Mutating a minibinder against bacterial adenylyl-sulfate kinase

The target is a bacterial adenylyl-sulfate kinase, an enzyme that phosphorylates adenosine 5′-phosphosulfate. The site is a mostly helical surface beside a strand, with hydrophobic side chains among polar and charged ones.

Target sequence: MSANVDGFTLWFTGLSGSGKTTLARQVWRELRARGLKVEVLDGDVVRQNLSKGLGFSKEDRDTNIRRIGFVCNLLSRNGVIAIAAAISPYRAVRDEVRASQDTGRFVEVFLDCPIELLMKRDVKGLYQKALTGKVENFTGISDPYEPPENPEIVLHTDQETEEQSMAKILAWLEERGYVPPYHDHAPERACP

Starting minibinder, 63 residues: MKSEIELARELYEELVREKGIKGSEEALNFLEVIMSFVEGLSEETIYNLVRDLIELYPEEFER

This is the structural model for those sequences.
Amino acid sequence: MSANVDGFTLWFTGLSGSGKTTLARQVWRELRARGLKVEVLDGDVVRQNLSKGLGFSKEDRDTNIRRIGFVCNLLSRNGVIAIAAAISPYRAVRDEVRASQDTGRFVEVFLDCPIELLMKRDVKGLYQKALTGKVENFTGISDPYEPPENPEIVLHTDQETEEQSMAKILAWLEERGYVPPYHDHAPERACP
Amino acid sequence: MKSEIELARELYEELVREKGIKGSEEALNFLEVIMSFVEGLSEETIYNLVRDLIELYPEEFER
Repeated sequence: MSANVDGFTLWFTGLSGSGKTTLARQVWRELRARGLKVEVLDGDVVRQNLSKGLGFSKEDRDTNIRRIGFVCNLLSRNGVIAIAAAISPYRAVRDEVRASQDTGRFVEVFLDCPIELLMKRDVKGLYQKALTGKVENFTGISDPYEPPENPEIVLHTDQETEEQSMAKILAWLEERGYVPPYHDHAPERACP
Repeated sequence: MKSEIELARELYEELVREKGIKGSEEALNFLEVIMSFVEGLSEETIYNLVRDLIELYPEEFER
């Protein structure tokens, strides 16, 4: 008997470098391995395909988030789990997207990583460029990030392994009936 | 063998024609991008996605 799951949206929000895309893809991989229909909408990929020409002003960011939210609604109302991974810095538009989901099933995952650590690690030099003014409209430096007030899940990705973070997400989803509980062992074959 | 994108495009054109409404290049682009993210959907699910897109696509997404 195949798994039967109603669609929903799993929305990752947090600062650049907090682990959104990595974790979203790990959850996607796990849910697909369980036989569920699930897709990932990465904010950078969406910008290249749906939102070409939009910049990083508040208005342009909000437009991009509304477009991601629309796709999430189409997928989830048709039985596909939609995972979104985007900074999505403004609370009002995240709440607008939440309210727009026809399933009423929107799971907001906040990746709470201290900006000081992200600035120190700065693997690609983006935070340094933002601090010196070489990049404008950088969330957390020259533009605000507004944490969710009532996220369903909070992850402290600076204090957790990826396995621990994924386990928190999966447990939350299972306990609340979003995905069926997964049992870790196959049925034993009957002994002769 | 039709790809899922080709099927979705054909369904979009058929449904727009059947409903007697004006098609939208931007809505069709949205559909094609959605289909590039998904795999292994049944033809029934693709039909439902296309129907829902046509019914729900916000006017403010048009330029």

All structures and effects on binding described here are computed predictions, not laboratory measurements.

The binder's second helix lies against target residues including Val45, Leu50 and Val71, and the following loop meets target Glu39. Its third helix covers target Phe70, Leu74, Arg77 and Asn78. Each mutant is made from, and compared with, the best design so far, called the parent.

1. With F30Y and V33I, the binder is expected to bind about as tightly as the parent. Binder Phe30 rests against target Leu50, Arg67, Phe70 and Val71. Tyr30 keeps Leu50 and Arg67 and hydrogen-bonds to the latter, but leaves Phe70 and Val71, and binder Leu56 also loses Phe70. Ile33, like the valine, meets target Asn49 and Leu50. The new bond may offset the lost packing. Neither mutation is kept.

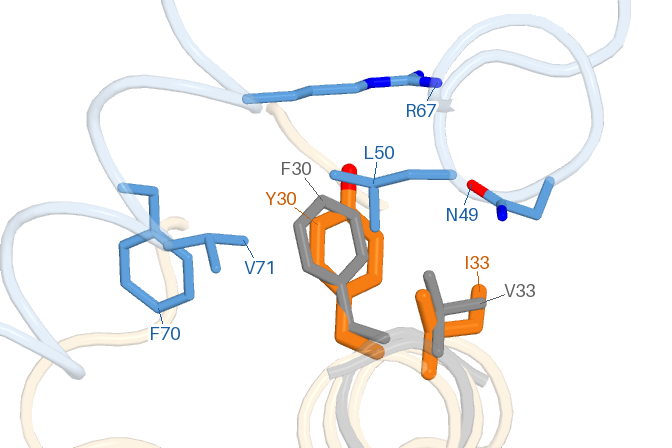
F30Y and V33I, with old side chains in gray, new ones in orange, and target Asn49, Leu50, Arg67, Phe70 and Val71 in blue. The close-ups each come from a single predicted structure, whose polar contacts are dashed; the text counts only contacts that most of the models share.

2. In this binder, I34A with L53F is predicted to boost binding. Ala34 still touches target Val71, and Phe53 takes over the leucine's contacts with target Phe70 and Leu74. Elsewhere, binder Phe37, Leu41 and Leu49 gain target Val46, Val80 and Leu75, respectively. Shrinking one side chain while enlarging another may seat the helices better, though neither mutation can be credited alone. This mutant becomes the parent.

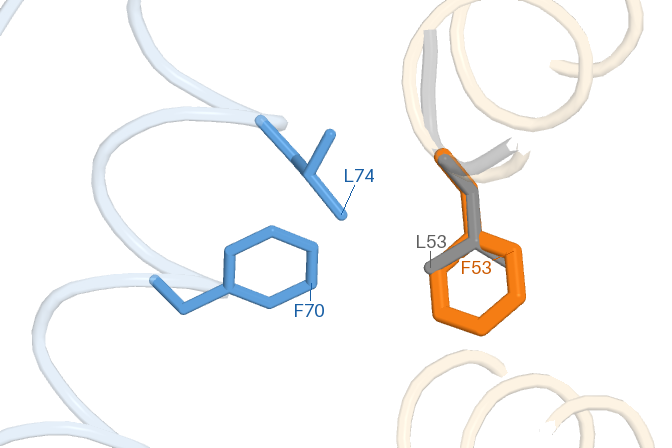
L53F beside target Phe70 and Leu74.

3. L49N, within the binding region, strongly disfavors predicted binding to the target. Binder Leu49 nestles against target Leu74, Leu75 and Asn78, whereas the mutant cannot be placed reliably on the target. Asparagine is close to leucine in size, so the likely cost is burying a polar amide against nonpolar side chains. Leu49 stays.

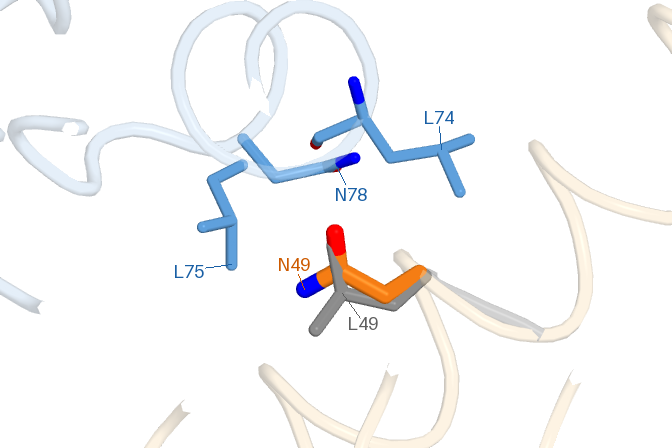
L49N laid onto the parent's pose, with target Leu74, Leu75 and Asn78.

4. Upon E39D, the modelled complex forms about as readily as before. Binder Glu39 makes a backbone hydrogen bond to the target's own Glu39, and Asp39 preserves it. A bond made through the main chain plausibly tolerates a shorter side chain of the same charge. The parent is unchanged.

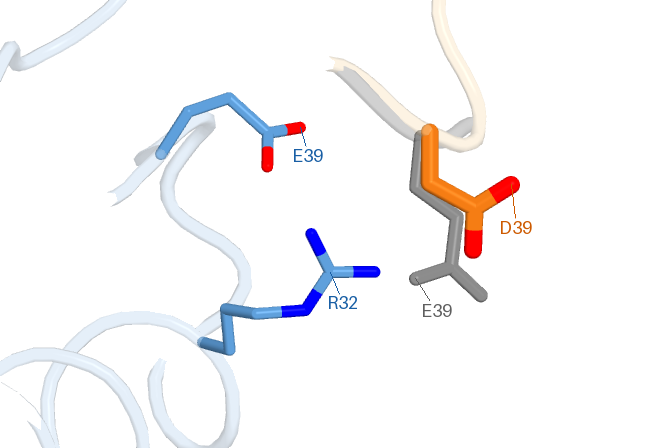
E39D near target Arg32 and Glu39.

5. As a result of E39A and D52N, much of the predicted affinity is lost. In the parent, Glu39 makes its backbone bond, while Asp52 lies against target Arg77, forms a salt bridge with it and hydrogen-bonds to target Asn78. The mutant has no dependable binding position. Alanine can still bond through its backbone, but asparagine cannot form a salt bridge, which makes D52N the likelier cause without proving it. Both are dropped.

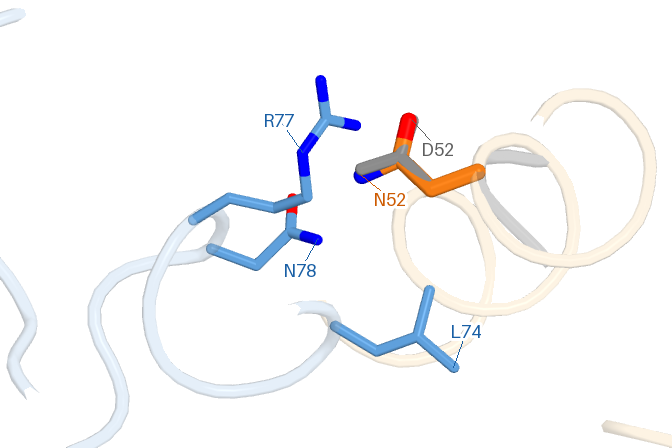
D52N laid onto the parent's pose, with target Leu74, Arg77 and Asn78.

6. With E59R, the binder is expected to bind more tightly. Neither Glu59 nor Arg59 touches the target consistently. Nearby, binder Glu60 settles against target Phe70 and approaches the like-charged target Glu96. Binder Pro58 leaves Phe70, and binder Phe61 gives up its contact with target Arg66 and a backbone hydrogen bond to target Arg67. These mixed changes do not explain the gain, though reducing the binder's negative charge may help. E59R is carried forward.

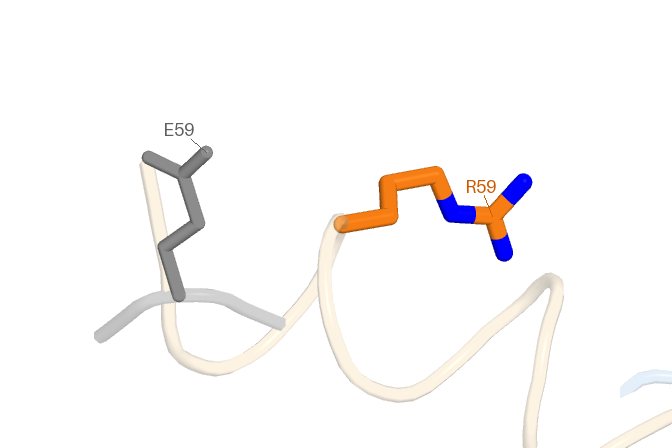
E59R with the old binder laid onto the new pose and no target residue close enough to draw.

7. In this binder, K19Y with F30I sharply reduces predicted binding. Position 19 makes no lasting target contact as either residue. Ile30 retains target Leu50 but misses Arg67, Phe70 and Val71, which the phenyl ring reaches. The binder also loses the Glu39 backbone bond and Leu49's contacts with target Leu75 and Asn78. New salt bridges, from binder Glu55 to target Arg77 and binder Arg59 to target Asp102, apparently cannot compensate. The parent stands.

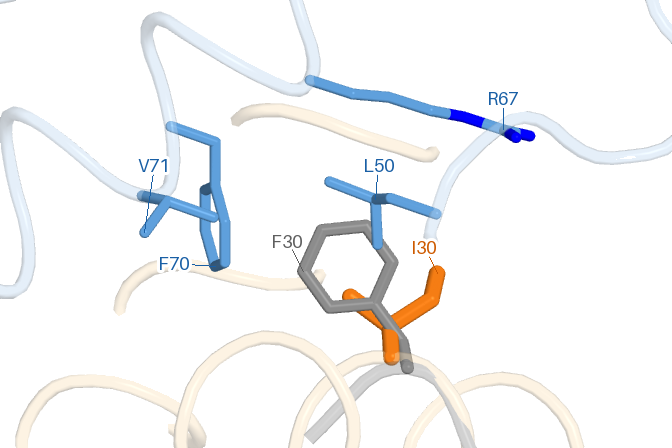
F30I among target Leu50, Arg67, Phe70 and Val71.

8. L56V and Y57H, both within the binding region, are predicted to disfavor binding heavily. Binder Leu56 and Tyr57 both lean on target Phe70, with Leu56 also meeting target Arg77, and no trustworthy complex emerges for the mutant. Valine is shorter than leucine and histidine smaller than tyrosine, so together they may leave Phe70 poorly covered. Neither is retained.

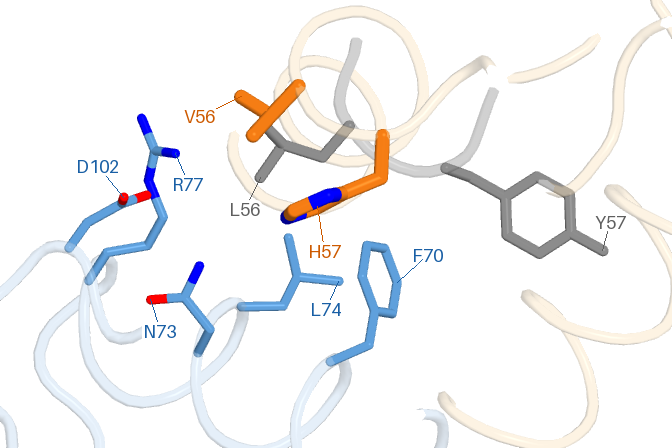
L56V and Y57H with target Phe70, Asn73, Leu74, Arg77 and Asp102.

9. Upon N48L, the complex is predicted to form about as readily as the parent's. Binder Asn48 only grazes target Asn78, as does Leu48. Elsewhere, binder Leu41 picks up target Lys37, and binder Glu60 moves away from target Glu96. The added hydrophobic side chain seems to find little to bury itself against. The parent keeps Asn48.

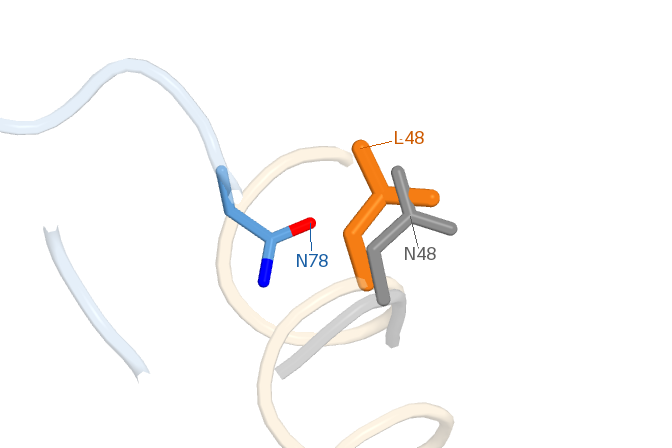
N48L next to target Asn78.

10. As a result of F53L and L56V, computed affinity falls steeply. In the parent, Phe53 covers target Phe70 and Leu74, and Leu56 covers target Phe70 and Arg77. The mutant's placement is too uncertain to read contacts from. Since the starting design docks with Leu53, the trouble may lie in Val56 or in trimming both neighbors of Phe70 together. The mutant is set aside.

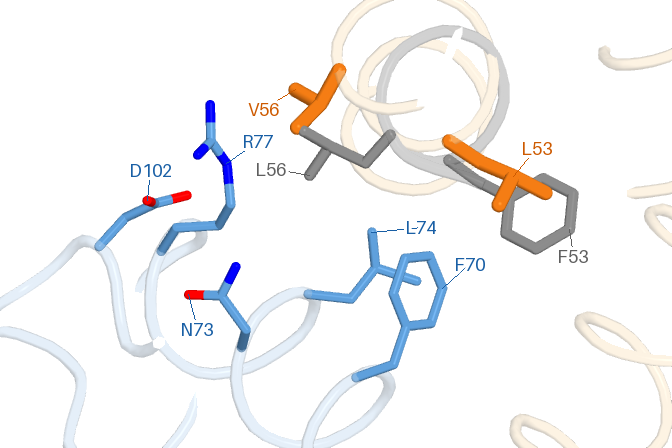
F53L and L56V laid onto the parent's pose, with target residues including Phe70, Leu74 and Arg77.

11. With L49N and D52L, the binder is expected to bind far less tightly. The mutations remove the leucine that meets target Leu74 and Leu75 and the carboxylate that pairs with target Arg77 and Asn78, and no reliable docking results. L49N is damaging alone in mutant 3, and a new leucine one helical turn away does not rescue it. Leu49 and Asp52 remain.

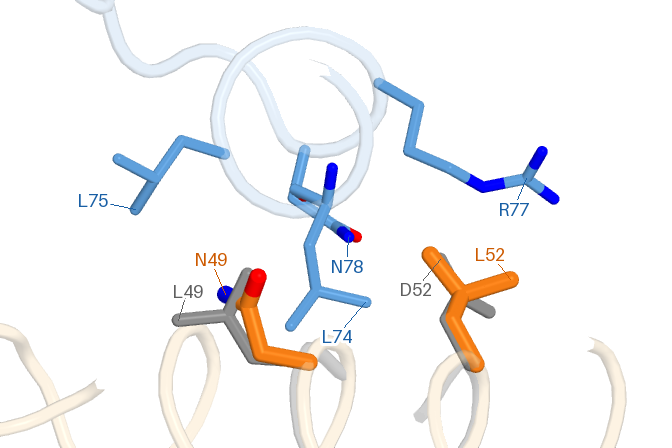
L49N and D52L laid onto the parent's pose, with target Leu74, Leu75, Arg77 and Asn78.

12. In this binder, A34I with E60L leaves predicted binding essentially unaltered. Ala34 only brushes target Leu50 and Val71 in the parent, while Ile34 presses on target Val71 and Leu74. Leu60 keeps target Phe70 without placing a negative charge near target Glu96, and binder Gly40 gains a backbone bond to target Lys37. However, binder Phe30, Phe37 and Leu49 lose target Val71, Val46 and Leu75, respectively. Gains and losses may cancel, and the parent is retained.

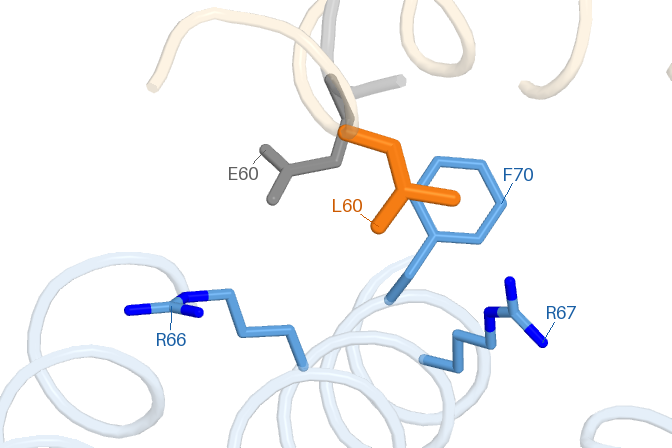
E60L near target Arg66, Arg67 and Phe70.

13. Y57H, within the binding region, strongly disfavors modelled binding. Binder Tyr57 sits against target Phe70, which His57 hardly reaches, and binder Glu60 and Phe61 lose Phe70 too. The larger ring therefore seems to help hold this end of the helix on the target. This mutation alone could account for the loss in mutant 8. Tyr57 stays.

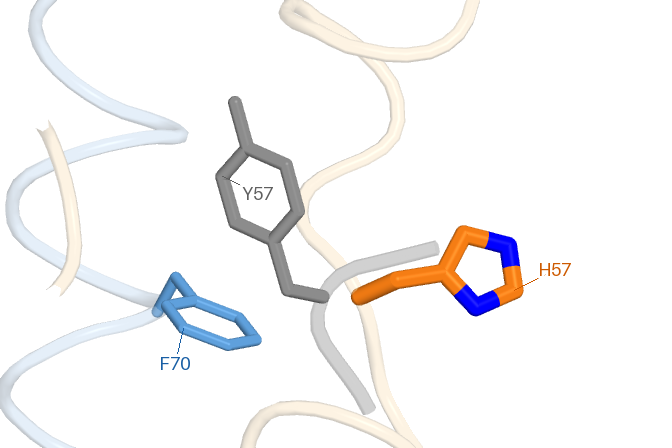
Y57H beside target Phe70.

14. Upon K19Y and F30A, the complex is expected to form much less readily. Binder Lys19 has no regular target partner, whereas Phe30 spans target Leu50, Arg67, Phe70 and Val71. The mutant finds no well-defined position. A methyl group cannot fill the space of a ring, making F30A the probable cause, although the pair is not separated here. The parent carries on.

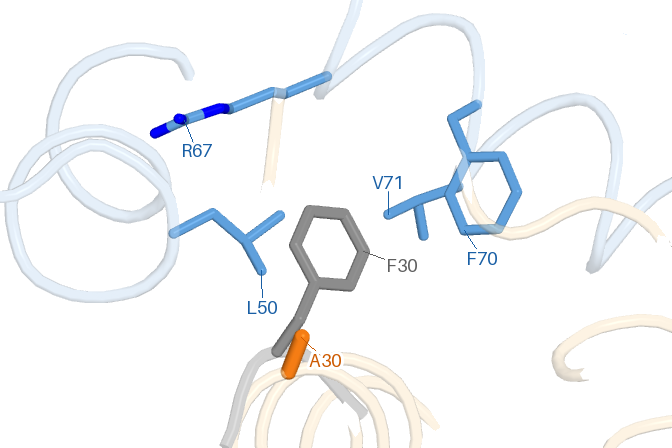
F30A among target Leu50, Arg67, Phe70 and Val71.

15. As a result of K19Y and E60Q, predicted affinity is gained. Tyr19, like the lysine, makes no consistent target contact. Gln60 stays on target Phe70 and removes the like-charge pairing with target Glu96. Binder Phe37 gains target Asn49, while binder Asp52 packs less against target Arg77 but keeps the salt bridge. Relieved repulsion may contribute, yet Leu60 also relieves it in mutant 12 without a net gain, so the credit is uncertain. Both mutations enter the parent. Tolerance of Tyr19 here further implicates position 30 in mutants 7 and 14.

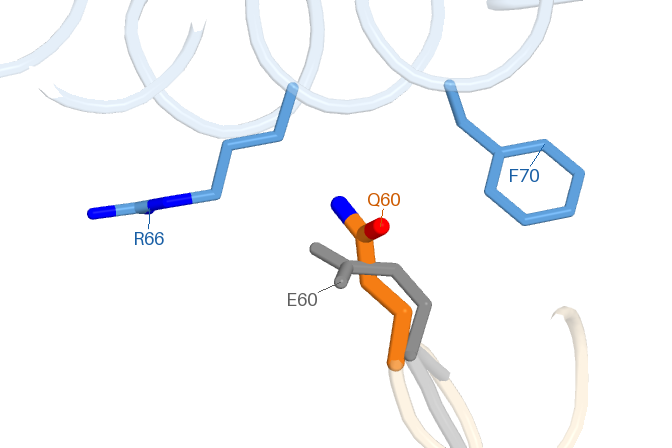
E60Q near target Arg66 and Phe70.

16. With F37K and L56G, the binder is expected to bind much less tightly. Binder Phe37 lies on target Leu41, Val45, Val46 and Asn49. In a shifted pose, Lys37 instead meets target Trp28, Glu39 and Val40, close to the like-charged target Arg25. Gly56 loses target Arg77 and scarcely reaches target Phe70. A charge probably suits the largely nonpolar patch poorly, and glycine has no side chain to pack. Both are discarded.

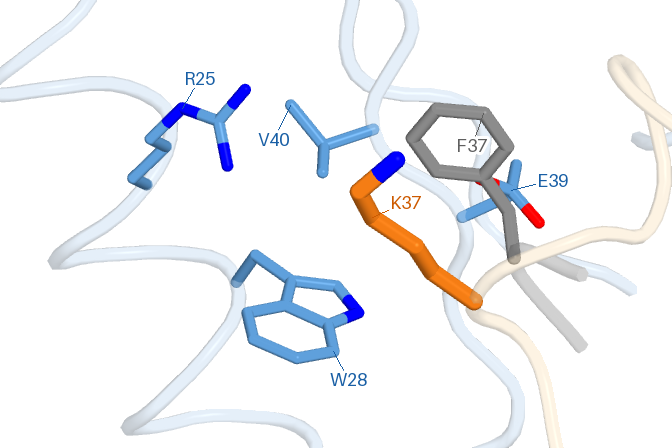
F37K with the old binder laid onto the new pose, showing target Arg25, Trp28, Glu39 and Val40.

17. In this binder, F30V with T45I greatly reduces computed binding. Val30 holds target Leu50 but loses Arg67, Phe70 and Val71, just as Ile30 does. Binder Thr45 only skims target Lys37 and Asn78, and Ile45 skims Asn78 alone. Position 30 is never mutated by itself, but the losses with isoleucine, alanine and valine, set against the tolerance of tyrosine, suggest a need for an aromatic ring. The parent is unchanged.

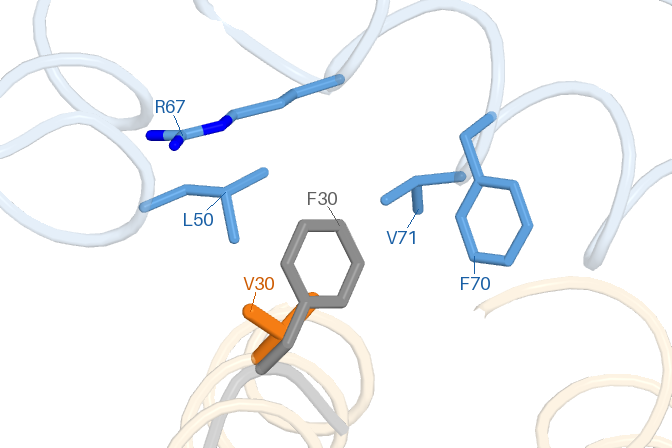
F30V among target Leu50, Arg67, Phe70 and Val71.

18. N48Q, at the edge of the binding region, strongly disfavors predicted binding. Gln48, like the asparagine, makes only glancing contact with target Asn78. Binder Thr45 gains a hydrogen bond to target Lys37, while binder Phe37 loses target Asn49 and binder Tyr57 loses target Phe70. Those distant losses may matter, but local contacts do not explain why glutamine is costly where leucine is tolerated. The mutation is not kept.

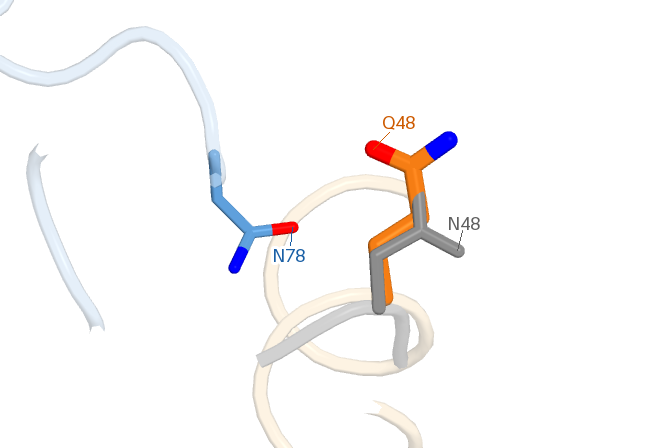
N48Q next to target Asn78.

The best design overall is mutant 15, which carries K19Y, I34A, L53F, E59R and E60Q. It is predicted to bind far better than the starting design, and its interface is modelled with confidence.

Final sequence: MKSEIELARELYEELVREYGIKGSEEALNFLEVAMSFVEGLSEETIYNLVRDFIELYPRQFER

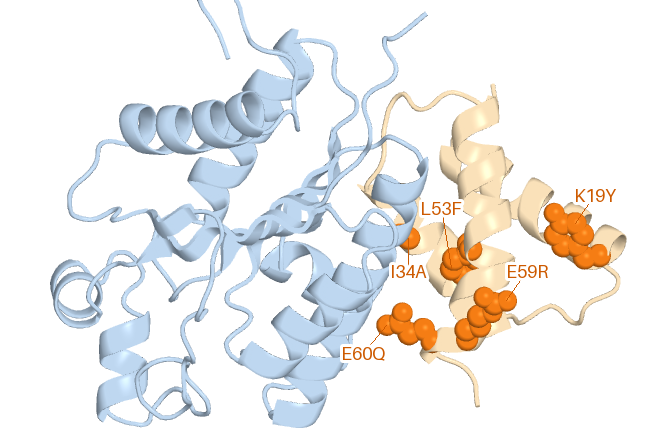
The whole final complex, with the target in pale blue, the binder in pale orange and side chains that differ from the start as orange spheres.

Against this target, the predictions favor large hydrophobic side chains around target Phe70 and Leu74. The binder supplies aromatic rings at positions 30 and 57, together with Phe53, Leu56 and Phe61, and the gain with Phe53 comes alongside a small Ala34. They also favor leucine at binder position 49 against target Leu74 and Leu75. Paired mutations suggest keeping binder Phe37 on the patch around target Val45, and binder Asp52 opposite target Arg77 and Asn78. Binder position 39 bonds through its backbone and accepts either glutamate or aspartate.

Near the end of the third helix, the predictions lean toward less negative charge, as with binder Arg59 and Gln60, the latter tested only with Tyr19. They disfavor shrinking the side chains around target Phe70, putting polar or charged groups on the hydrophobic patches, and glutamine at binder position 48. In these models, extra salt bridges or hydrogen bonds bring no net gain when packing on target Phe70 is given up.